# Nanobody mutations against a DUF1330 protein

A phenylalanine on a helix, beside a beta strand, marks this site on the DUF1330 domain-containing protein of a Leptospiraceae bacterium. The binder is a 125-residue nanobody, numbered sequentially rather than by an antibody scheme. All structures and binding changes here are computational predictions, not observations.

Target: MFMLYILVKLRIHADRLSEFEEYEERALSILRKHGGNLLYRLRPAREARTNNAHGFLDAEQNTEMITEIHLLHFPDYDSFQRYGQCPEKERLQAERDLIIAHTDIQLCNALQRPPF

Starting nanobody: QVQLVESGGGLVQAGGSLRLACIASGRTSSIKVMAWFRQAPGKEREFVAAINLKDGSTYYGESVKGRFTISRDNAKNTVYLQMNRLKPEDTAVYFCAAEGFWFTTNTDERIYHFWGQGTQVTVSS

Co-folded model of the target and the binder:
Amino acid sequence: MFMLYILVKLRIHADRLSEFEEYEERALSILRKHGGNLLYRLRPAREARTNNAHGFLDAEQNTEMITEIHLLHFPDYDSFQRYGQCPEKERLQAERDLIIAHTDIQLCNALQRPPF
Amino acid sequence: QVQLVESGGGLVQAGGSLRLACIASGRTSSIKVMAWFRQAPGKEREFVAAINLKDGSTYYGESVKGRFTISRDNAKNTVYLQMNRLKPEDTAVYFCAAEGFWFTTNTDERIYHFWGQGTQVTVSS
Repeated sequence: MFMLYILVKLRIHADRLSEFEEYEERALSILRKHGGNLLYRLRPAREARTNNAHGFLDAEQNTEMITEIHLLHFPDYDSFQRYGQCPEKERLQAERDLIIAHTDIQLCNALQRPPF
Repeated sequence: QVQLVESGGGLVQAGGSLRLACIASGRTSSIKVMAWFRQAPGKEREFVAAINLKDGSTYYGESVKGRFTISRDNAKNTVYLQMNRLKPEDTAVYFCAAEGFWFTTNTDERIYHFWGQGTQVTVSS
């Protein structure tokens, strides 16, 4: 029995973040109806490769796009397929396309803790 | 809802060519990627080719690279697969697939949520 984990990278139009929050609430309701779960909703941390750790670096907030990384979970492949084909999700597609510029996904396996 | 209909399959001799078409209908304005997969009897479904409908970039399976070409006609919501120098091992049911939520040209069939019924291609020796 395989649990299905999906790593999602979203590029969201920065000027539509309030619309994204409203959309996401409805989208998560549909996800849950089909057995899916949003386990983590993350934004990339700022990267300071040098001594740039003074807290001034809010560059993600000043871009035209906001990146979010979501970890989704489904109990099996059939649940993921039903979610992907469901009419409720399709009815949100036009709104989604105005809010979210790009979506990449990767199907992932959960690894056990290494033996050492 | 998106419906996909394949056409252009048939019987062809080795070394010949065929052109498959996949016509998308329904809520097609949101489709991000279209792809071809194939399945020979007793084998797993194999990725053949994909095209990103926004920027036109294309991807090919290793076994067909250099022989097959995927292309699009966005005005007709149609994707084509030009298959040249066909071999008997290209014999399979060819499936059109599409995805509207995930903007990726992934070779993993599990990512694609919309599928056609398939069209048979038979290459005789």

Initially, the nanobody's CDR3 loop spans the target's helical Phe80 and strand residues Ile105 and Leu107, while CDR1 reaches target Gln93 and Asp97. Each design mutates the reference, the best sequence so far.

## Design 1: phenylalanine 101 to methionine, tryptophan 102 to aspartate, histidine 113 to phenylalanine

Together these mutations are predicted to boost binding greatly, and this becomes the reference. Met101 lies against target Tyr83, Lys89 and Ile105, whereas Phe101 met Lys89, Gln93 and Arg96. Asp102 gives up the tryptophan's contacts. Phe113 keeps the histidine's place against target Phe80, Gln81 and Gly84, where a less polar ring may fit better.

The pose shifts: binder Lys32 loses its salt bridge to target Asp97, and binder Arg27 gains one to Glu90. No mutation can take individual credit.

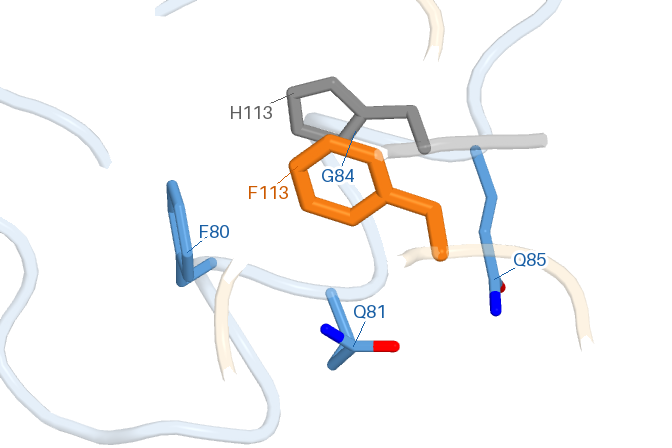
Histidine 113 to phenylalanine near target Phe80, Gln81, Gly84 and Gln85, with the old side chain gray, the new one orange and target residues blue. Dashes in these pictures mark polar contacts in a single prediction; the text goes by what most predictions agree on, which may be fewer bonds.

## Design 2: arginine 110 to leucine

Predicted affinity is far lower, so the reference stands. Arg110 rests on target Tyr77 and Leu107 and hydrogen-bonds to Asn109. The variant cannot be placed reliably, but leucine plausibly lacks the reach and polar tip this spot favors.

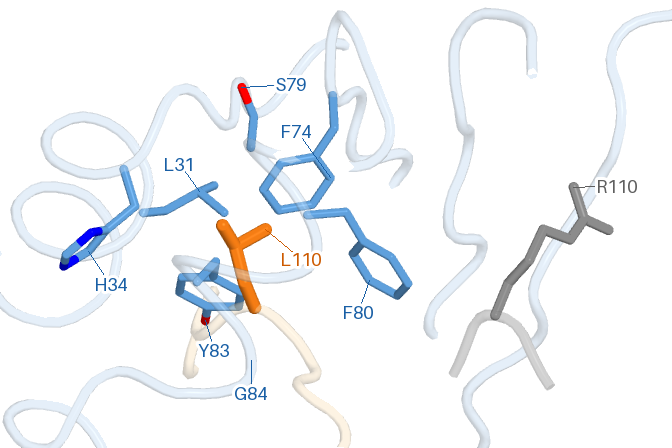
Arginine 110 to leucine, overlaid on the earlier pose, with target residues including Phe80, Tyr83 and Gly84.

## Design 3: isoleucine 111 to tryptophan

This mutation is expected to hurt badly and is dropped. Ile111 touches target Leu107, while the variant has no dependable pose. The large indole may not fit there.

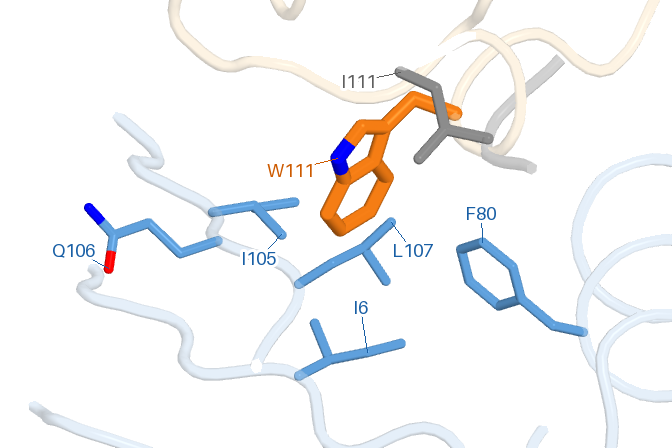
Isoleucine 111 to tryptophan, with target Phe80, Ile105 and Leu107.

## Design 4: phenylalanine 113 to leucine, phenylalanine 114 to arginine

The pair gives a poorer predicted binder and is not kept. Leu113 stays near target Gln81 and Gly84 but loses Phe80, and Arg114 abandons the contact with Gln85. The pose moves, pulling binder Arg27 off target Pro87. Flat rings may cover this helix better, though the mutations are not separated.

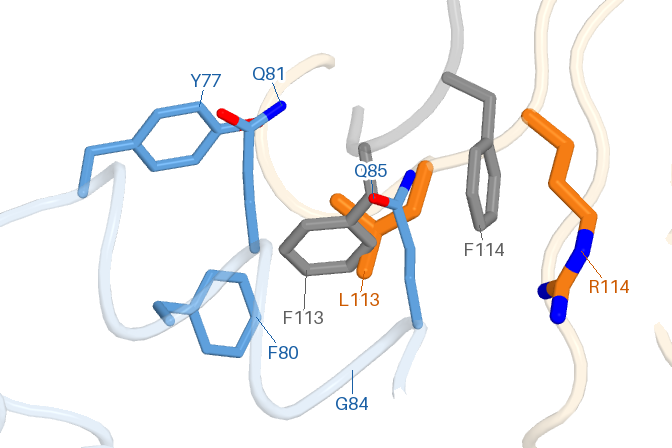
Phenylalanine 113 to leucine and phenylalanine 114 to arginine, with target Phe80, Gln81, Gly84 and Gln85.

## Design 5: serine 57 to asparagine, threonine 105 to serine, arginine 110 to leucine

These are predicted to diminish binding sharply and are discarded. In the reference, binder Ser57 has no stable contact and Thr105 hydrogen-bonds to target Leu107's backbone. The variant's placement is uncertain. Leu110 alone did similar damage, so the other mutations cannot be judged.

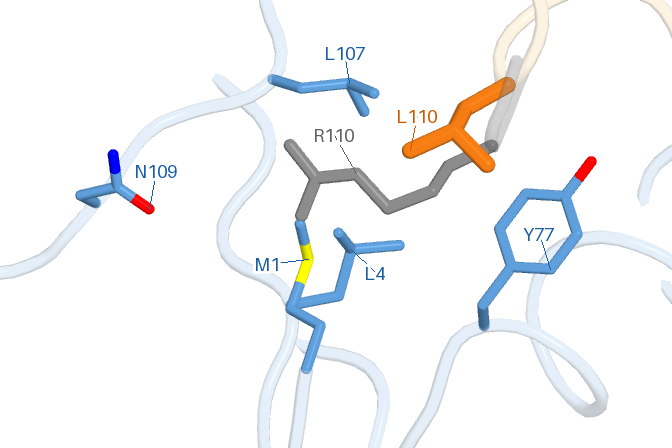
Arginine 110 to leucine, with target Tyr77, Leu107 and Asn109.

## Design 6: tyrosine 112 to serine

Predicted affinity is much lower, and tyrosine stays. Its hydrogen bond to target Gln81 uses its backbone, which serine also has, so contacts do not explain why no reliable pose emerges. The ring may support CDR3's shape.

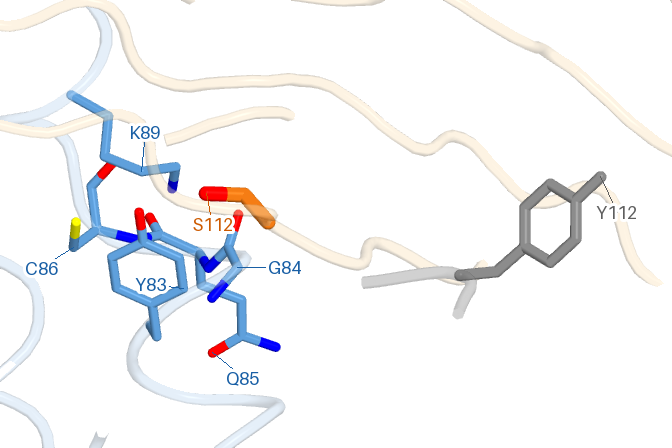
Tyrosine 112 to serine, overlaid on the earlier pose, with target Tyr83, Gly84, Gln85 and Lys89.

## Design 7: arginine 27 to isoleucine, threonine 104 to asparagine, phenylalanine 113 to tryptophan

The combination is expected to reduce affinity and is set aside. Ile27 touches target Glu90 but cannot form a salt bridge. Asn104 preserves hydrogen bonds to target Asp104 and Ile105. Trp113 still covers target Phe80 and Gly84, while binder Met101 leaves Tyr83 and Lys89. The larger ring might disturb the loop, but the cause is unresolved.

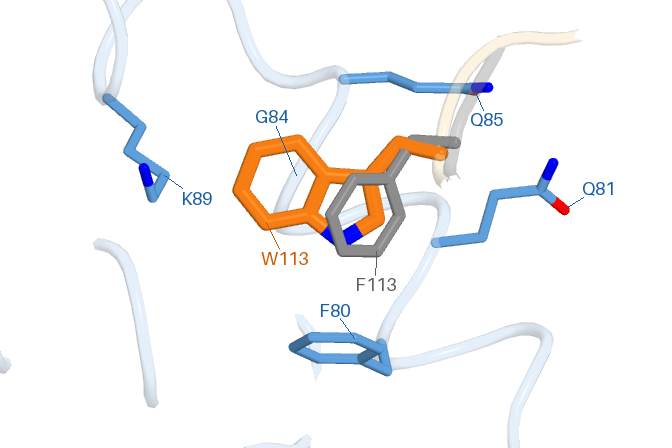
Phenylalanine 113 to tryptophan, with target Phe80, Gln81, Gly84, Gln85 and Lys89.

## Design 8: lysine 54 to arginine, glycine 100 to asparagine

This pair is expected to enhance affinity and becomes the reference. Binder position 54 makes no lasting contact before or after. Where glycine had none either, Asn100 hydrogen-bonds to target Lys89, Glu90 and the backbone of Gly84. An amide both donates and accepts, which suits these mixed partners, although its contribution is not isolated.

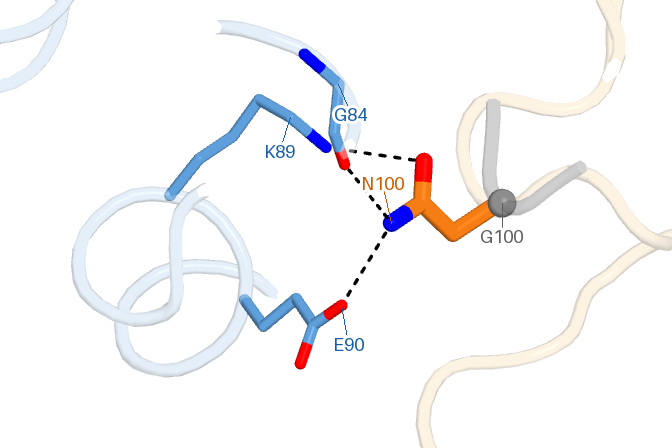
Glycine 100 to asparagine, with target Gly84, Lys89 and Glu90.

## Design 9: phenylalanine 113 to tyrosine

The result is a far poorer predicted binder, so phenylalanine stays. The ring retains target Phe80, Gln81 and Gly84, while binder Asn100 loses its bond to Glu90. So small a contact change hardly explains the drop; the hydroxyl may be crowded or buried without a partner.

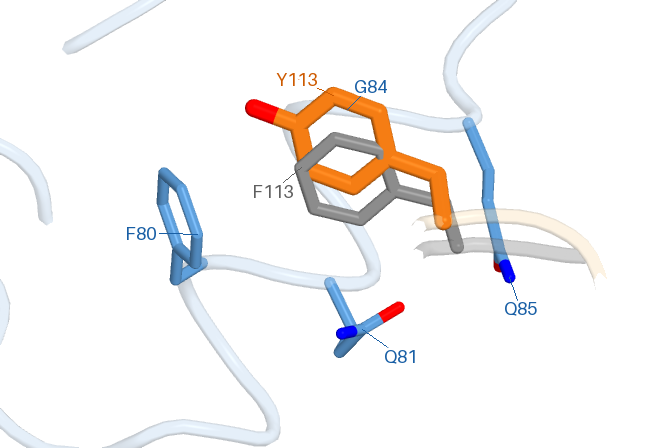
Phenylalanine 113 to tyrosine, with target Phe80, Gln81, Gly84 and Gln85.

## Design 10: arginine 27 to lysine, serine 30 to alanine, tyrosine 112 to phenylalanine

Predicted affinity is much lower, and none is retained. Lys27 touches target Glu90 but loses the salt bridge and the Pro87 contact. Ala30 only grazes Glu90, where serine sat closely. Phe112 keeps the backbone bond to target Gln81. Either a looser CDR1 or the missing tyrosine hydroxyl could be responsible.

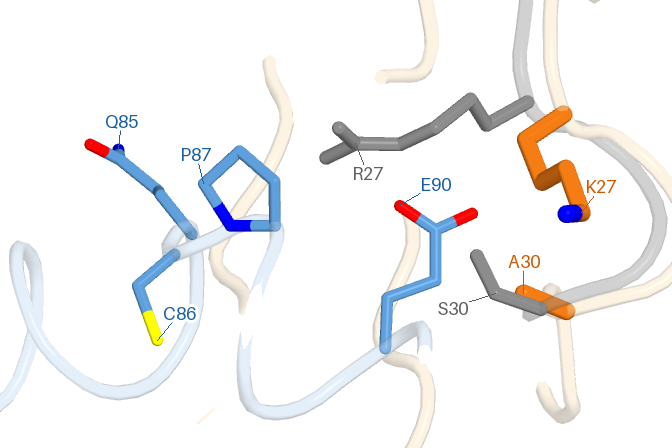
Arginine 27 to lysine and serine 30 to alanine, with target Pro87 and Glu90.

## Design 11: arginine 27 to tryptophan

Predicted affinity is essentially unchanged, and the reference stands. Arginine pairs with target Glu90 but also sits near the like-charged Arg91. Tryptophan lies against both, perhaps offsetting the lost attraction with added surface and less repulsion. The salt bridge appears replaceable.

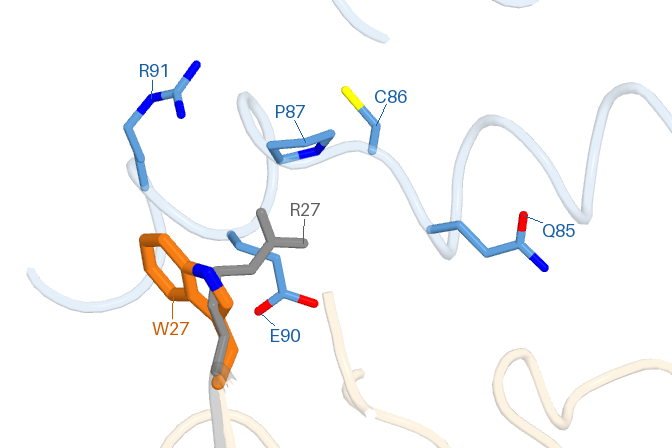
Arginine 27 to tryptophan, with target Pro87, Glu90 and Arg91.

## Design 12: phenylalanine 103 to glutamine

This is expected to hurt and is not adopted. Binder Phe103 nestles against target Phe80, Ile105 and Gln106. Glutamine hydrogen-bonds to the backbone of target Thr103 and Ile105 but leaves Phe80. New polar bonds apparently do not repay the lost hydrophobic contact.

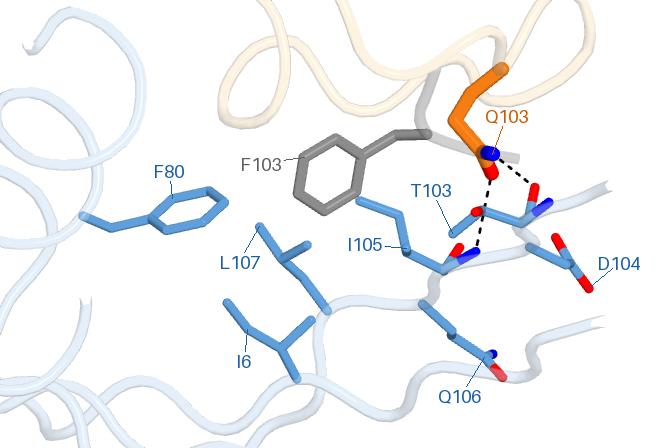
Phenylalanine 103 to glutamine, with target Phe80, Thr103, Asp104, Ile105 and Gln106.

## Design 13: arginine 110 to leucine, isoleucine 111 to threonine

The pair is predicted to diminish binding and is dropped. This time Leu110 has a defined position, keeping target Tyr77 and Leu107 but losing the bond to Asn109. Thr111 still meets Leu107, with a more polar side chain. Every design containing Leu110 trails its reference, so threonine's own effect is unclear.

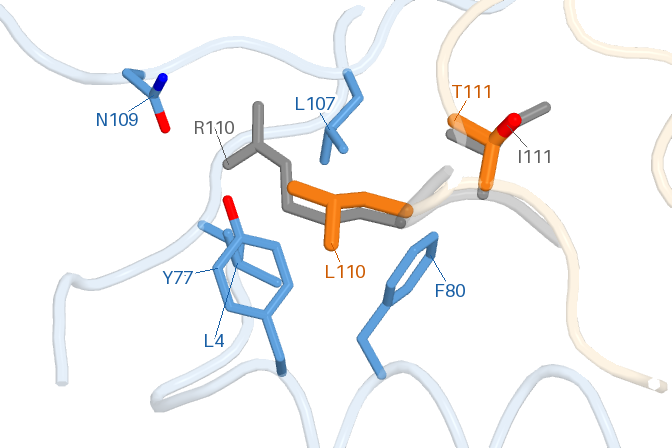
Arginine 110 to leucine and isoleucine 111 to threonine, with target Tyr77, Leu107 and Asn109.

## Design 14: isoleucine 111 to valine

Predicted affinity is higher, making this the reference. Valine keeps the contact with target Leu107, and binder Asn100 loses its bond to Glu90, so contacts do not account for the gain. Given the tryptophan result, space here may be tight.

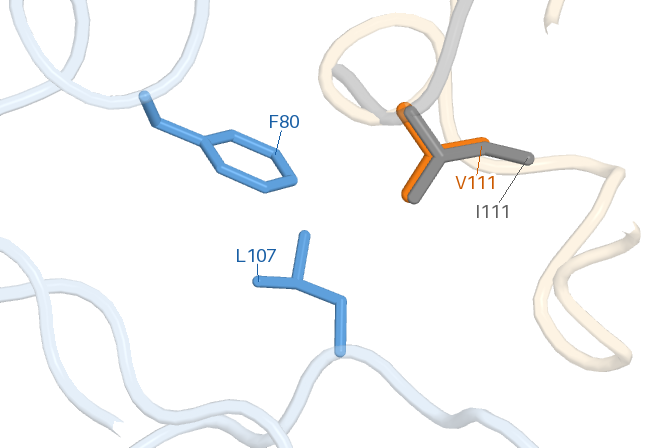
Isoleucine 111 to valine, with target Phe80 and Leu107.

## Design 15: glutamate 99 to arginine, threonine 104 to isoleucine, threonine 105 to serine

These mutations are expected to reduce affinity and are not kept. Binder position 99 stays out of steady contact. Ile104 loses threonine's side-chain hydrogen bonds but keeps backbone pairing with target Ile105. Ser105 lets go of target Gln106 and Leu107, and binder Phe103 loses Ile6 and Gln106, suggesting a looser fit along the strand.

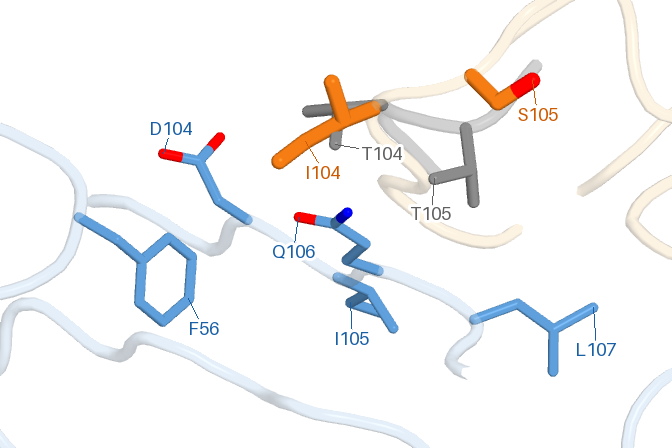
Threonine 104 to isoleucine and threonine 105 to serine, with target Asp104, Ile105, Gln106 and Leu107.

## Design 16: threonine 104 to isoleucine

Alone, this leaves predicted affinity about level, and threonine stays. Isoleucine leans on target Asp104 instead of hydrogen-bonding to it, and backbone pairing with Ile105 persists. That pairing may matter more than the hydroxyl.

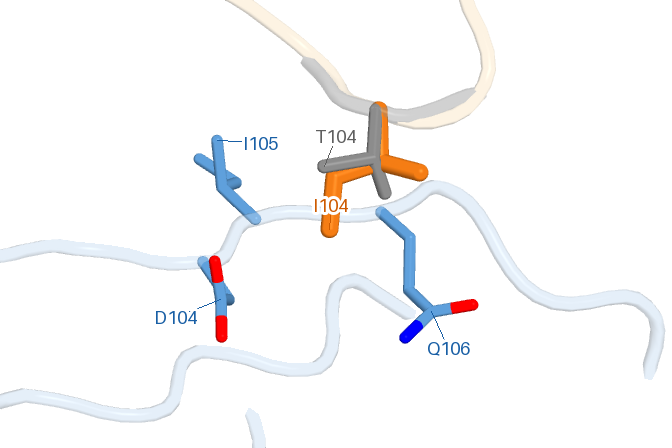
Threonine 104 to isoleucine, with target Asp104, Ile105 and Gln106.

## Design 17: glutamate 99 to arginine, threonine 104 to isoleucine, threonine 105 to aspartate

This is a comparable predicted binder, so the reference holds. Arg99 and Ile104 behave as in design 15, and Asp105 also leaves target Gln106 and Leu107. Binder Asp102 again pairs with target Ile105's backbone, while Arg110 loses Asn109, so that bond alone seems dispensable. Aspartate outperforms serine in this background, perhaps because binder Phe103 keeps its contacts.

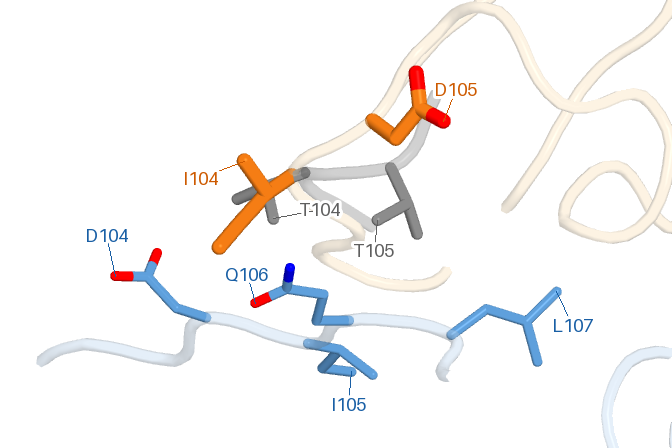
Threonine 104 to isoleucine and threonine 105 to aspartate, with target Asp104, Ile105, Gln106 and Leu107.

## The resulting nanobody

Design 14 is the best overall, with a confidently modelled interface and far higher predicted affinity than the start. It carries Arg54, Asn100, Met101, Asp102, Val111 and Phe113.

Final sequence: QVQLVESGGGLVQAGGSLRLACIASGRTSSIKVMAWFRQAPGKEREFVAAINLRDGSTYYGESVKGRFTISRDNAKNTVYLQMNRLKPEDTAVYFCAAENMDFTTNTDERVYFFWGQGTQVTVSS

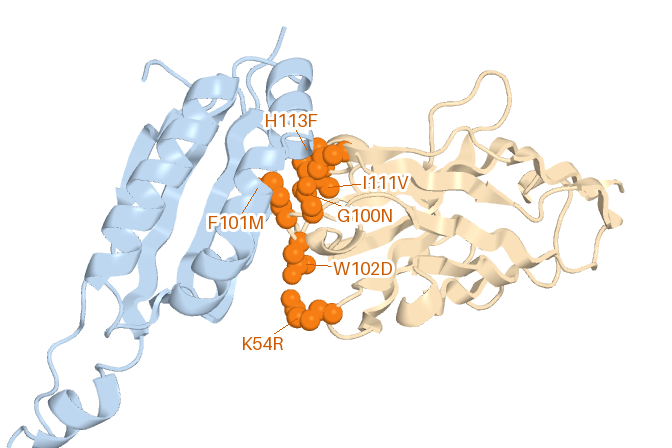
The final complex, with the target pale blue, the binder pale orange and side chains that differ from the start as orange spheres.

## What this target wants

The predictions favor a CDR3 that bridges helix and strand. Binder Phe103 and Phe113 both meet target Phe80 with nonpolar rings, and Met101 touches Tyr83. Binder position 111 prefers a small hydrophobic side chain against target Leu107, beside a long arginine at 110 on Tyr77 and a tyrosine at 112. Asn100 offers an amide to target Gly84's backbone and Lys89. Binder position 104 pairs through its backbone with target Ile105 and accepts threonine or isoleucine, while position 27 accepts arginine or tryptophan near Glu90.

The predictions disfavor glutamine at binder position 103, leucine at 110, tryptophan at 111, serine at 112 and tyrosine at 113. Leucine or tryptophan at 113 and serine at 105 are also suspect, though seen only alongside other mutations.